# Designing a minibinder against a DUF3343 domain-containing protein

The surface covered by this binder centres on a strand of the target, a DUF3343 domain-containing protein from Eubacteriales. It takes in neighbouring loops, part of a helix and the start of the chain, and it mixes nonpolar side chains with charged ones. The binder is an 86-residue helical miniprotein. All structures here are computed, and every effect on binding comes from a calculation, not an experiment.

Target sequence: MRKKELRVIVSFSTTTQAIAMEEAAVSEGLEGRLIPIPLQITADCGLAWSEPVRTKEVLEKVLEEKHLEYDRMTELVI

Starting binder sequence: SNEYERELEARKDFLYVFAENLIEGRKYSREVLERAVRALEKILENVDEEVLEFARDLKELLEEVPQELEIVKELMKIADEILAAQ

Folding the sequences together gives this model.
Amino acid sequence: MRKKELRVIVSFSTTTQAIAMEEAAVSEGLEGRLIPIPLQITADCGLAWSEPVRTKEVLEKVLEEKHLEYDRMTELVI
Amino acid sequence: SNEYERELEARKDFLYVFAENLIEGRKYSREVLERAVRALEKILENVDEEVLEFARDLKELLEEVPQELEIVKELMKIADEILAAQ
């Protein structure tokens, strides 16, 4: 059906945080996308950011430079 | 285009994760439900062979979720519209 791969998953405490992440990602041209939070992750927000592992450093830079709040970052096969 | 393909892949991934989590009993906020509907509505805008295959796969997943759920009824309706668009 679909091919699973290792991804960087960023979880959030609020929907506002997730939307801010998405808006910044569009502005900065990040390759990732919002997904429903994976079953393996517990968080208060039902949306998570999914990024290719190869662009993790770019993701981290955007999170820092844009002062984006998030709950947790982890790597997960999804 | 390359942008179209990336957007389609993202929408498909959203819906796959969404459906798989529904099978396992995950409950979602209104925001997540609305995004799932919008994702499939966007896919309906340009139906080709890849989209038809996806719609069949999605229906198979949704058949494993309780059919009385309103979100399942809504997504099934859109998936049927995609399959009828030939």

The binder's first helix lies along target residues Arg33 to Leu39 and also reaches target Arg2. The following loop meets target Pro36 and Leu39, while the second helix faces target Glu22, Gly46 and Leu47. Each trial mutates the baseline, meaning the best design so far.

## Trial 1: Y16E

With Y16E in the first helix, predicted binding is essentially unchanged. The binder's tyrosine rests against target Arg2. Glutamate keeps that contact, adds one with target Met1 and hydrogen-bonds to the Arg2 backbone. The aromatic ring therefore seems dispensable, but the new contacts bring no clear gain, and the baseline stays.

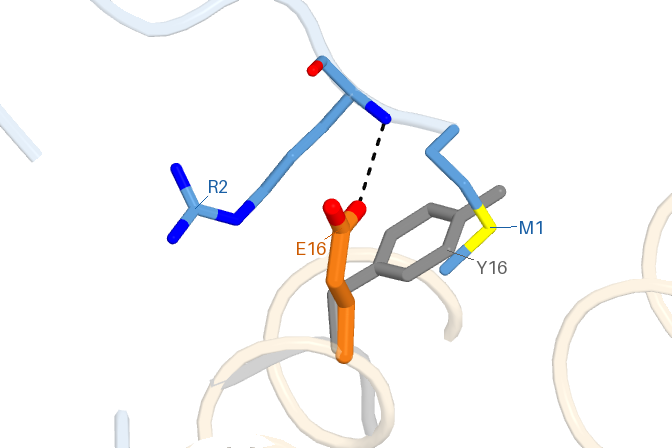
Y16E beside target Met1 and Arg2, with the old side chain in gray, the new one in orange and target residues in blue. The close-ups each come from a single predicted structure, whose polar contacts are dashed; the text counts only contacts that most of the models share.

## Trial 2: F14M

F14M is predicted to bind far worse. In the baseline, Phe14 extends from the first helix onto target Leu34, Ile35, Pro36 and Leu47, and with methionine the model finds no reliable placement for the binder. Both side chains are hydrophobic, so the likely difference is shape: a flexible chain may not cover this patch as a broad, rigid ring does.

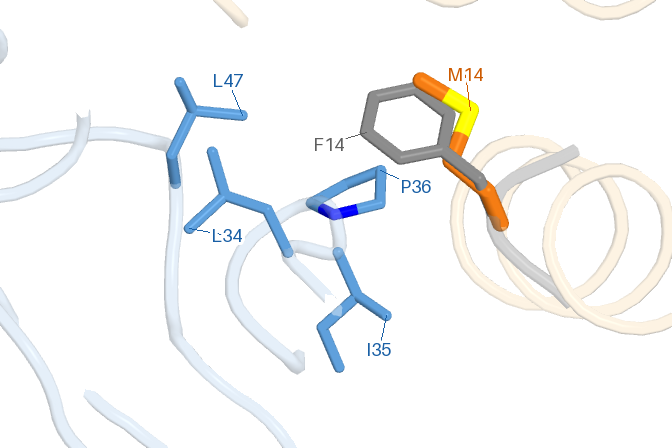
F14M with target Leu34, Ile35, Pro36 and Leu47.

## Trial 3: D13E/E31V

The modelled interface improves with D13E/E31V. Glu13, in the first helix, preserves the aspartate's salt bridge to target Arg33 and, being one carbon longer, also reaches target Ile35. In the second helix, Glu31 only grazes target Thr15 and Leu47, whereas valine settles against Thr15. Binder Arg26 also gains a hydrogen bond to the backbone of target Ile41. Either mutation could be responsible, and both enter the new baseline.

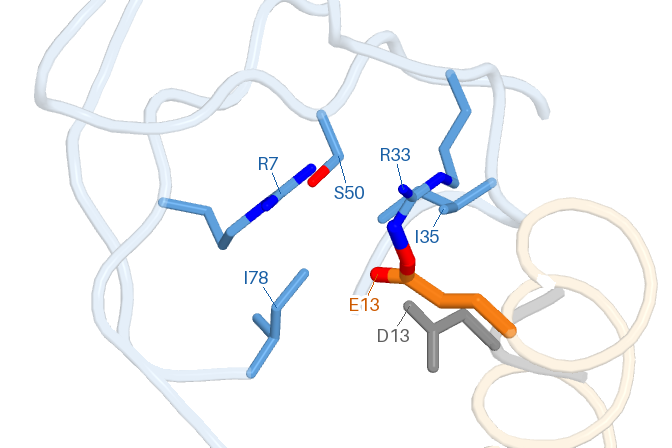
D13E near target Arg33 and Ile35, with Arg7, Ser50 and Ile78 also drawn.

## Trial 4: E20H

E20H is predicted to destabilize the complex greatly. Glu20, in the first helix, forms a salt bridge with target Arg2, while histidine makes no lasting contact with the target. Binder Glu13 picks up a bridge to Arg2, apparently without making up the loss. This suggests that a negative charge matters at position 20 itself.

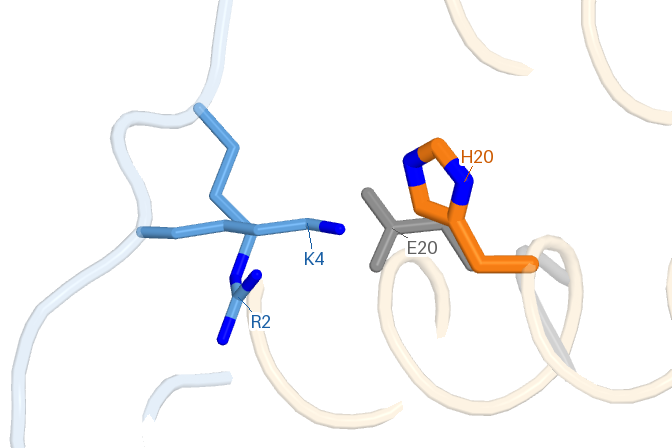
E20H with target Arg2 and Lys4.

## Trial 5: F14V/Y16H/E20K/E24D

Predicted binding is sharply reduced by F14V/Y16H/E20K/E24D, all in the first helix. No dependable complex emerges, so only the old contacts can guide us. Valine removes the ring from the hydrophobic patch, and lysine puts a positive charge where Glu20 pairs with target Arg2. Both echo earlier losses, although the changes to Tyr16, beside target Arg2, and Glu24, against target Leu39, may contribute.

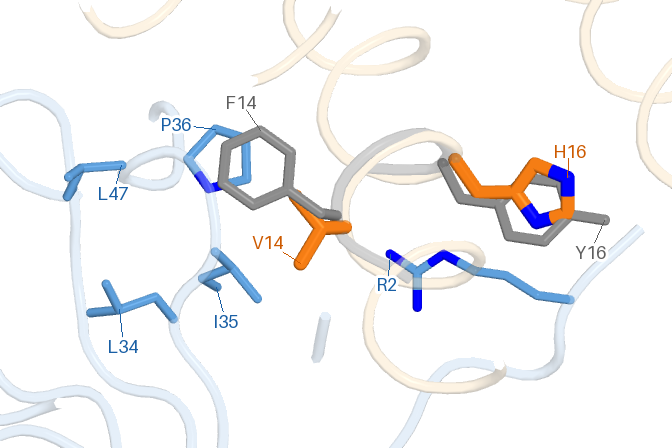
F14V and Y16H laid onto the earlier design's pose, with target Arg2, Leu34, Ile35, Pro36 and Leu47.

## Trial 6: F18L

F18L makes the modelled interaction stronger. Leucine sits against target Pro36 just as phenylalanine does, so the contacts do not explain the gain. Perhaps the smaller side chain fits more comfortably at this point on the first helix. Leu18 is carried forward.

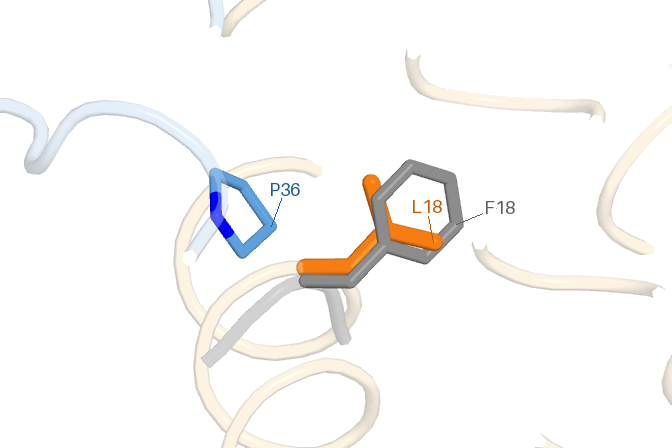
F18L beside target Pro36.

## Trial 7: E13D/N21H/V31I/R35K

With E13D/N21H/V31I/R35K, the modelled interface deteriorates. Asp13 bridges to target Arg2 and Arg33 but no longer reaches Ile35. His21 adds target Pro38 to the asparagine's contact with Leu39. In the second helix, Ile31 lies against target Thr15, which valine only brushes in this baseline, and Lys35 keeps the salt bridge to target Glu22 while touching Leu34 and Leu47. Added contacts evidently need not mean a better fit, and the cause cannot be assigned to one mutation.

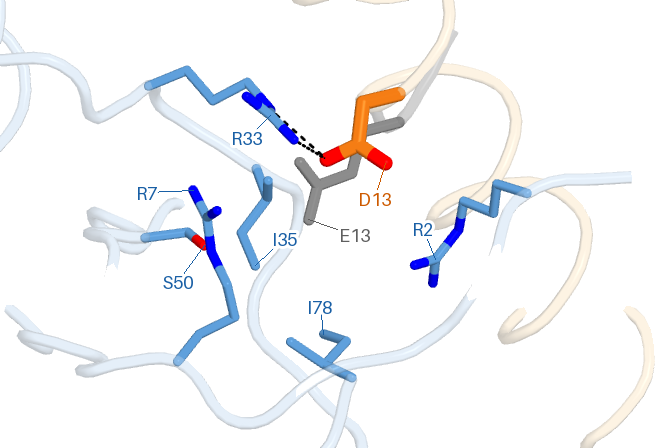
E13D with target Arg2, Arg33, Ile35 and nearby residues.

## Trial 8: E20D/N21F/Y28V/V32I

E20D/N21F/Y28V/V32I is predicted to bind much worse, and the binder's position becomes uncertain. In the baseline, loop residue Tyr28 leans on target Pro36 and hydrogen-bonds to the Ile37 backbone, a reach that valine lacks. Binder Val32 fits against target Pro36, Gly46 and Leu47, where isoleucine might be crowded. The binder's contacts from Glu20 to target Arg2 and from Asn21 to target Leu39 are also at stake, so these explanations remain tentative.

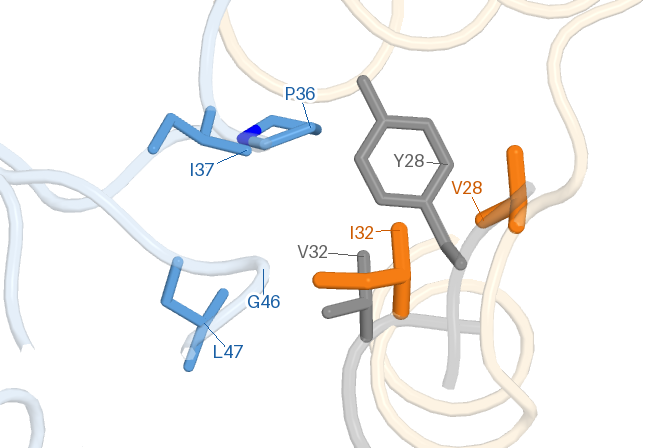
V32I and Y28V with target Pro36, Ile37, Gly46 and Leu47.

## Trial 9: Y16R/R26H/Y28F/V31T

The modelled interaction gets much weaker with Y16R/R26H/Y28F/V31T. In the binder's loop, His26 still touches target Leu39 but loses the arginine's hydrogen bonds to the backbone of Pro38 and Ile41. Phe28 stays on target Pro36 but has no hydroxyl for the Ile37 backbone. Packing thus survives while hydrogen bonding disappears, a plausible cause of the drop. Binder Arg16 also brings like charge to target Arg2, while Thr31 remains only marginally in touch with target Thr15.

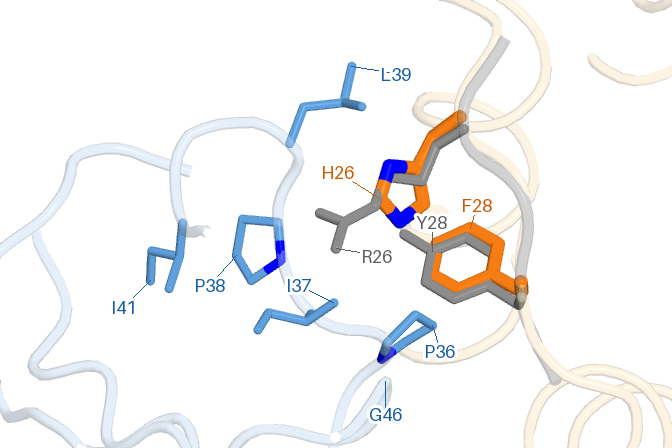
R26H and Y28F along target Pro36 to Leu39, with Ile41 and Gly46.

## Trial 10: E24K/Y28V/V31P/R35E

E24K/Y28V/V31P/R35E is predicted to destabilize the complex severely. Lys24 still meets target Leu39, but Val28, Pro31 and Glu35 have no stable contact with the target. The charge reversal at position 35 removes the bridge to target Glu22, and proline may distort the second helix.

The binder appears to shift. Its Phe14, Leu18 and Val32 lose target Leu34, Pro36 and Gly46, respectively. New polar contacts, from binder Glu13 to target Arg7 and Ser50 and from binder Glu20 to target Lys4, do not compensate.

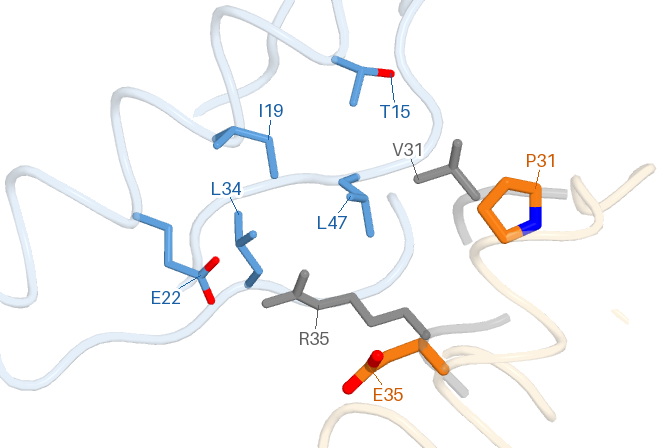
R35E and V31P facing target Thr15, Ile19, Glu22, Leu34 and Leu47.

## Trial 11: A10E

A10E leaves predicted binding about where it is. Like alanine, glutamate at this early position in the first helix touches target Arg33. It forms no salt bridge, however, and lies near the like charge of target Glu22, which may offset any attraction. The baseline keeps alanine.

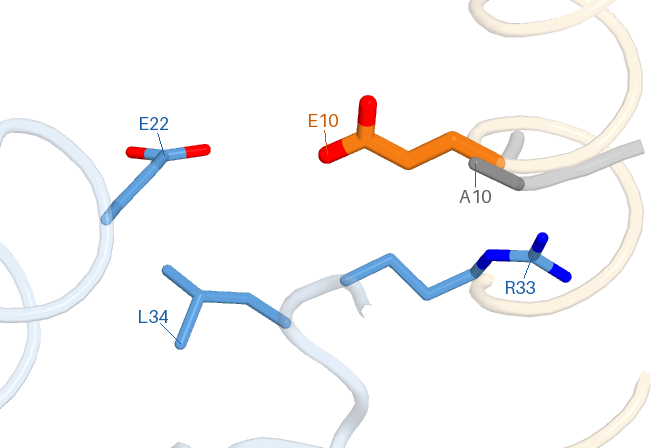
A10E with target Glu22, Arg33 and Leu34.

## Trial 12: Y16A/E20F/R26L/V31I

Y16A/E20F/R26L/V31I greatly reduces predicted binding, leaving no trustworthy bound arrangement. Phenylalanine cannot replace Glu20's salt bridge to target Arg2, nor can leucine supply Arg26's hydrogen bonds to the target backbone. Alanine also removes most of the side chain beside Arg2, while position 31 has little contact to lose. The missing polar interactions are the likeliest explanation.

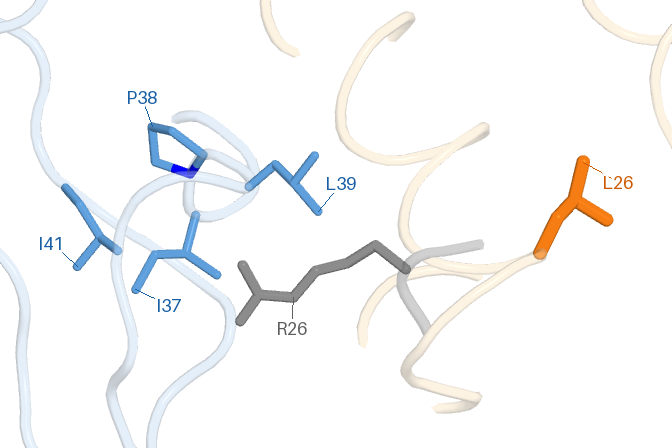
R26L laid onto the earlier design's pose, with target Ile37, Pro38, Leu39 and Ile41.

## Trial 13: V31I/R35H

The second-helix pair V31I/R35H is predicted to bind worse. Isoleucine, like valine, hardly reaches target Thr15. Histidine gives up the arginine's salt bridge to target Glu22 and only skims Leu34, probably because it is shorter and mostly uncharged. That loss is the more obvious suspect, though binder Glu13 also leaves target Ile35 and gains a bridge to Arg2.

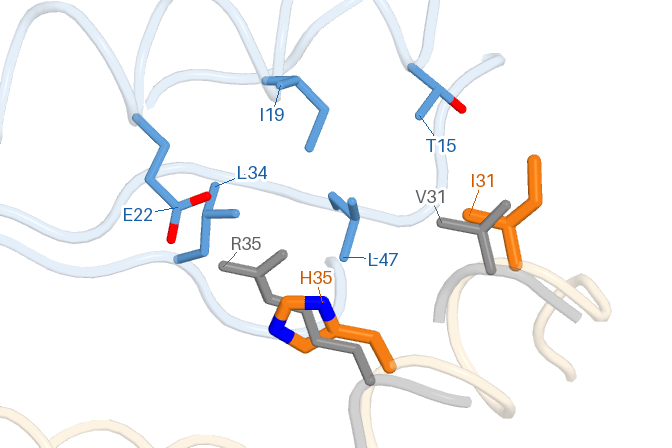
R35H and V31I with target Thr15, Ile19, Glu22, Leu34 and Leu47.

## Trial 14: P66D

Predicted binding is effectively unchanged by P66D. Neither proline nor aspartate makes a persistent target contact from this binder loop, which fits the neutral result. The mutation is not retained.

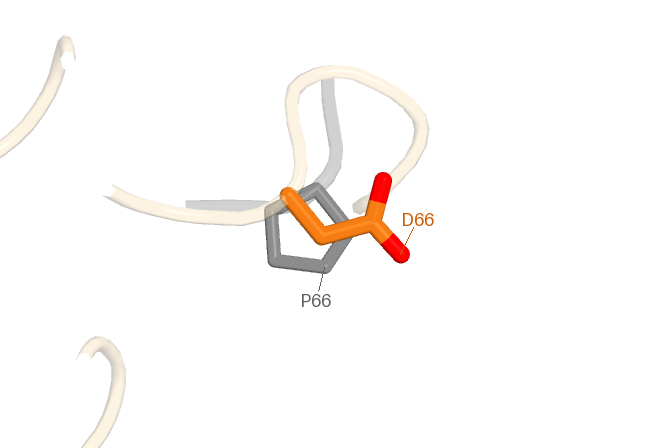
P66D, with no target residue close enough to be drawn.

## Trial 15: E20D/R26D

The modelled interface deteriorates with E20D/R26D. Asp20 maintains the salt bridge to target Arg2 and adds one to Lys4. Asp26 still touches target Leu39 but loses the hydrogen bonds to the Pro38 and Ile41 backbone. Arginine can donate hydrogen bonds to backbone carbonyls and aspartate cannot, so position 26 seems the more likely source of the loss.

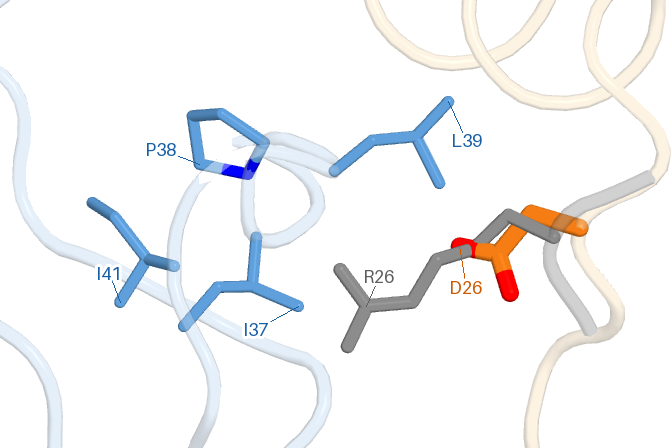
R26D with target Ile37, Pro38, Leu39 and Ile41.

## Trial 16: A10E/V17I/L33E/E64K

A10E/V17I/L33E/E64K is predicted to stabilize the complex. In the first helix, Val17 touches only target Pro36, while the larger isoleucine also reaches Arg2 and Ile35. Meanwhile, binder Glu13 loses target Ile35 and binder Val32 loses target Pro36.

Glu10 rests on target Arg33, and this mutation alone is neutral in trial 11. Binder positions 33 and 64, in the second and third helices, have no sustained target contact before or after. Fuller packing by Ile17 is therefore an attractive explanation, though it is not tested alone. All four mutations join the baseline.

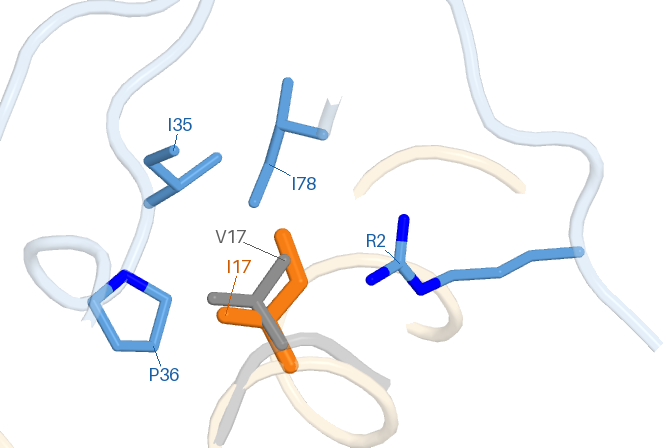
V17I with target Arg2, Ile35, Pro36 and Ile78.

## Trial 17: E10D

With E10D, the modelled interaction is about as strong as before. Aspartate keeps the contact with target Arg33 and adds a salt bridge to it, but binder Glu13 switches its own bridge from Arg33 to Arg2. The charges appear to trade partners without net benefit, so Glu10 stays.

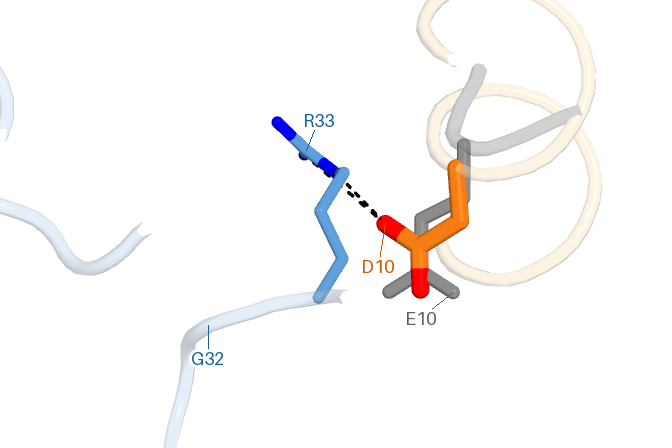
E10D beside target Gly32 and Arg33.

## Trial 18: E24I/R26L/Y28I/D57F

E24I/R26L/Y28I/D57F is predicted to bind far worse, with no convincing placement on the target. Leucine and isoleucine side chains cannot reproduce the hydrogen bonds from binder Arg26 and Tyr28 to the target backbone at Pro38 and Ile37, which may explain the loss. The changes to Glu24, against target Leu39, and third-helix Asp57, just within reach of target Met1, could also play a part.

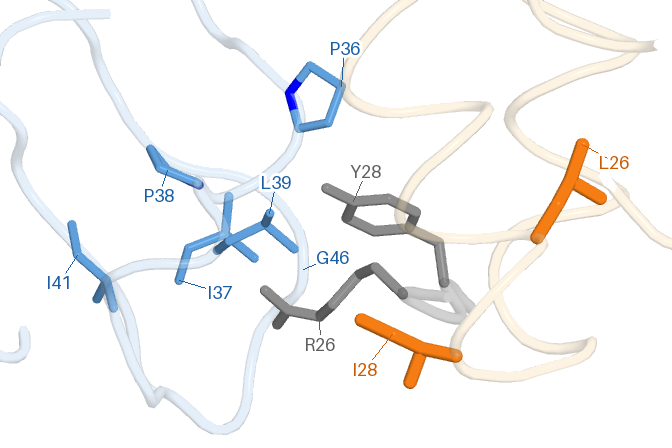
R26L and Y28I laid onto the earlier design's pose, with target Pro36 to Leu39, Ile41 and Gly46.

## What this target wants from a binder

The best design comes from trial 16 and carries A10E/D13E/V17I/F18L/E31V/L33E/E64K. It is predicted to bind far better than the starting design, and its interface is modelled with confidence.

Final binder sequence: SNEYERELEERKEFLYILAENLIEGRKYSRVVEERAVRALEKILENVDEEVLEFARDLKELLEKVPQELEIVKELMKIADEILAAQ

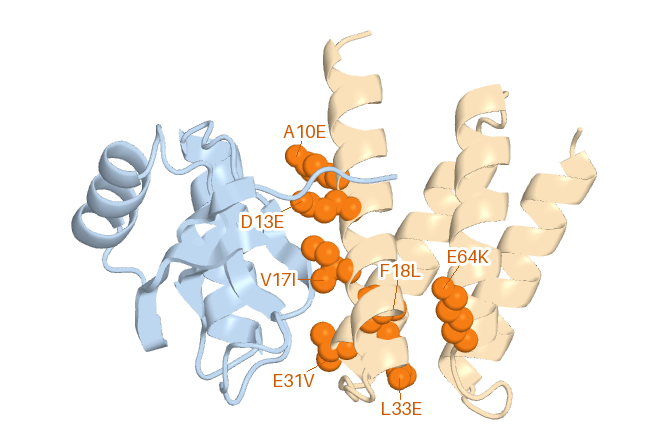
The whole final complex, with the target in pale blue, the binder in pale orange and side chains that differ from the start as orange spheres.

The predictions favor a hydrophobic centre over target Leu34, Ile35, Pro36 and Leu47. This means an aromatic ring at binder position 14 and leucine in preference to phenylalanine at 18. Ile17 and Val32 complete the packing, though neither is tested alone.

Around that centre, they favor complementary charges: an acid at binder position 20 for target Arg2, glutamate at 13 for target Arg33, and arginine at 35 for target Glu22. In the binder's loop, Arg26 and Tyr28 offer hydrogen bonds to the target backbone, while nearby Asn21 and Glu24 cover target Leu39. Every variant replacing Arg26 or Tyr28 is predicted to bind worse, although each carries other mutations too.

Binder positions 10, 16 and 66 tolerate the single mutations tried. The changes to avoid, on these predictions, are removing the ring at 14, neutralizing or reversing the charge at 20 or 35, and stripping the loop of its hydrogen-bond donors.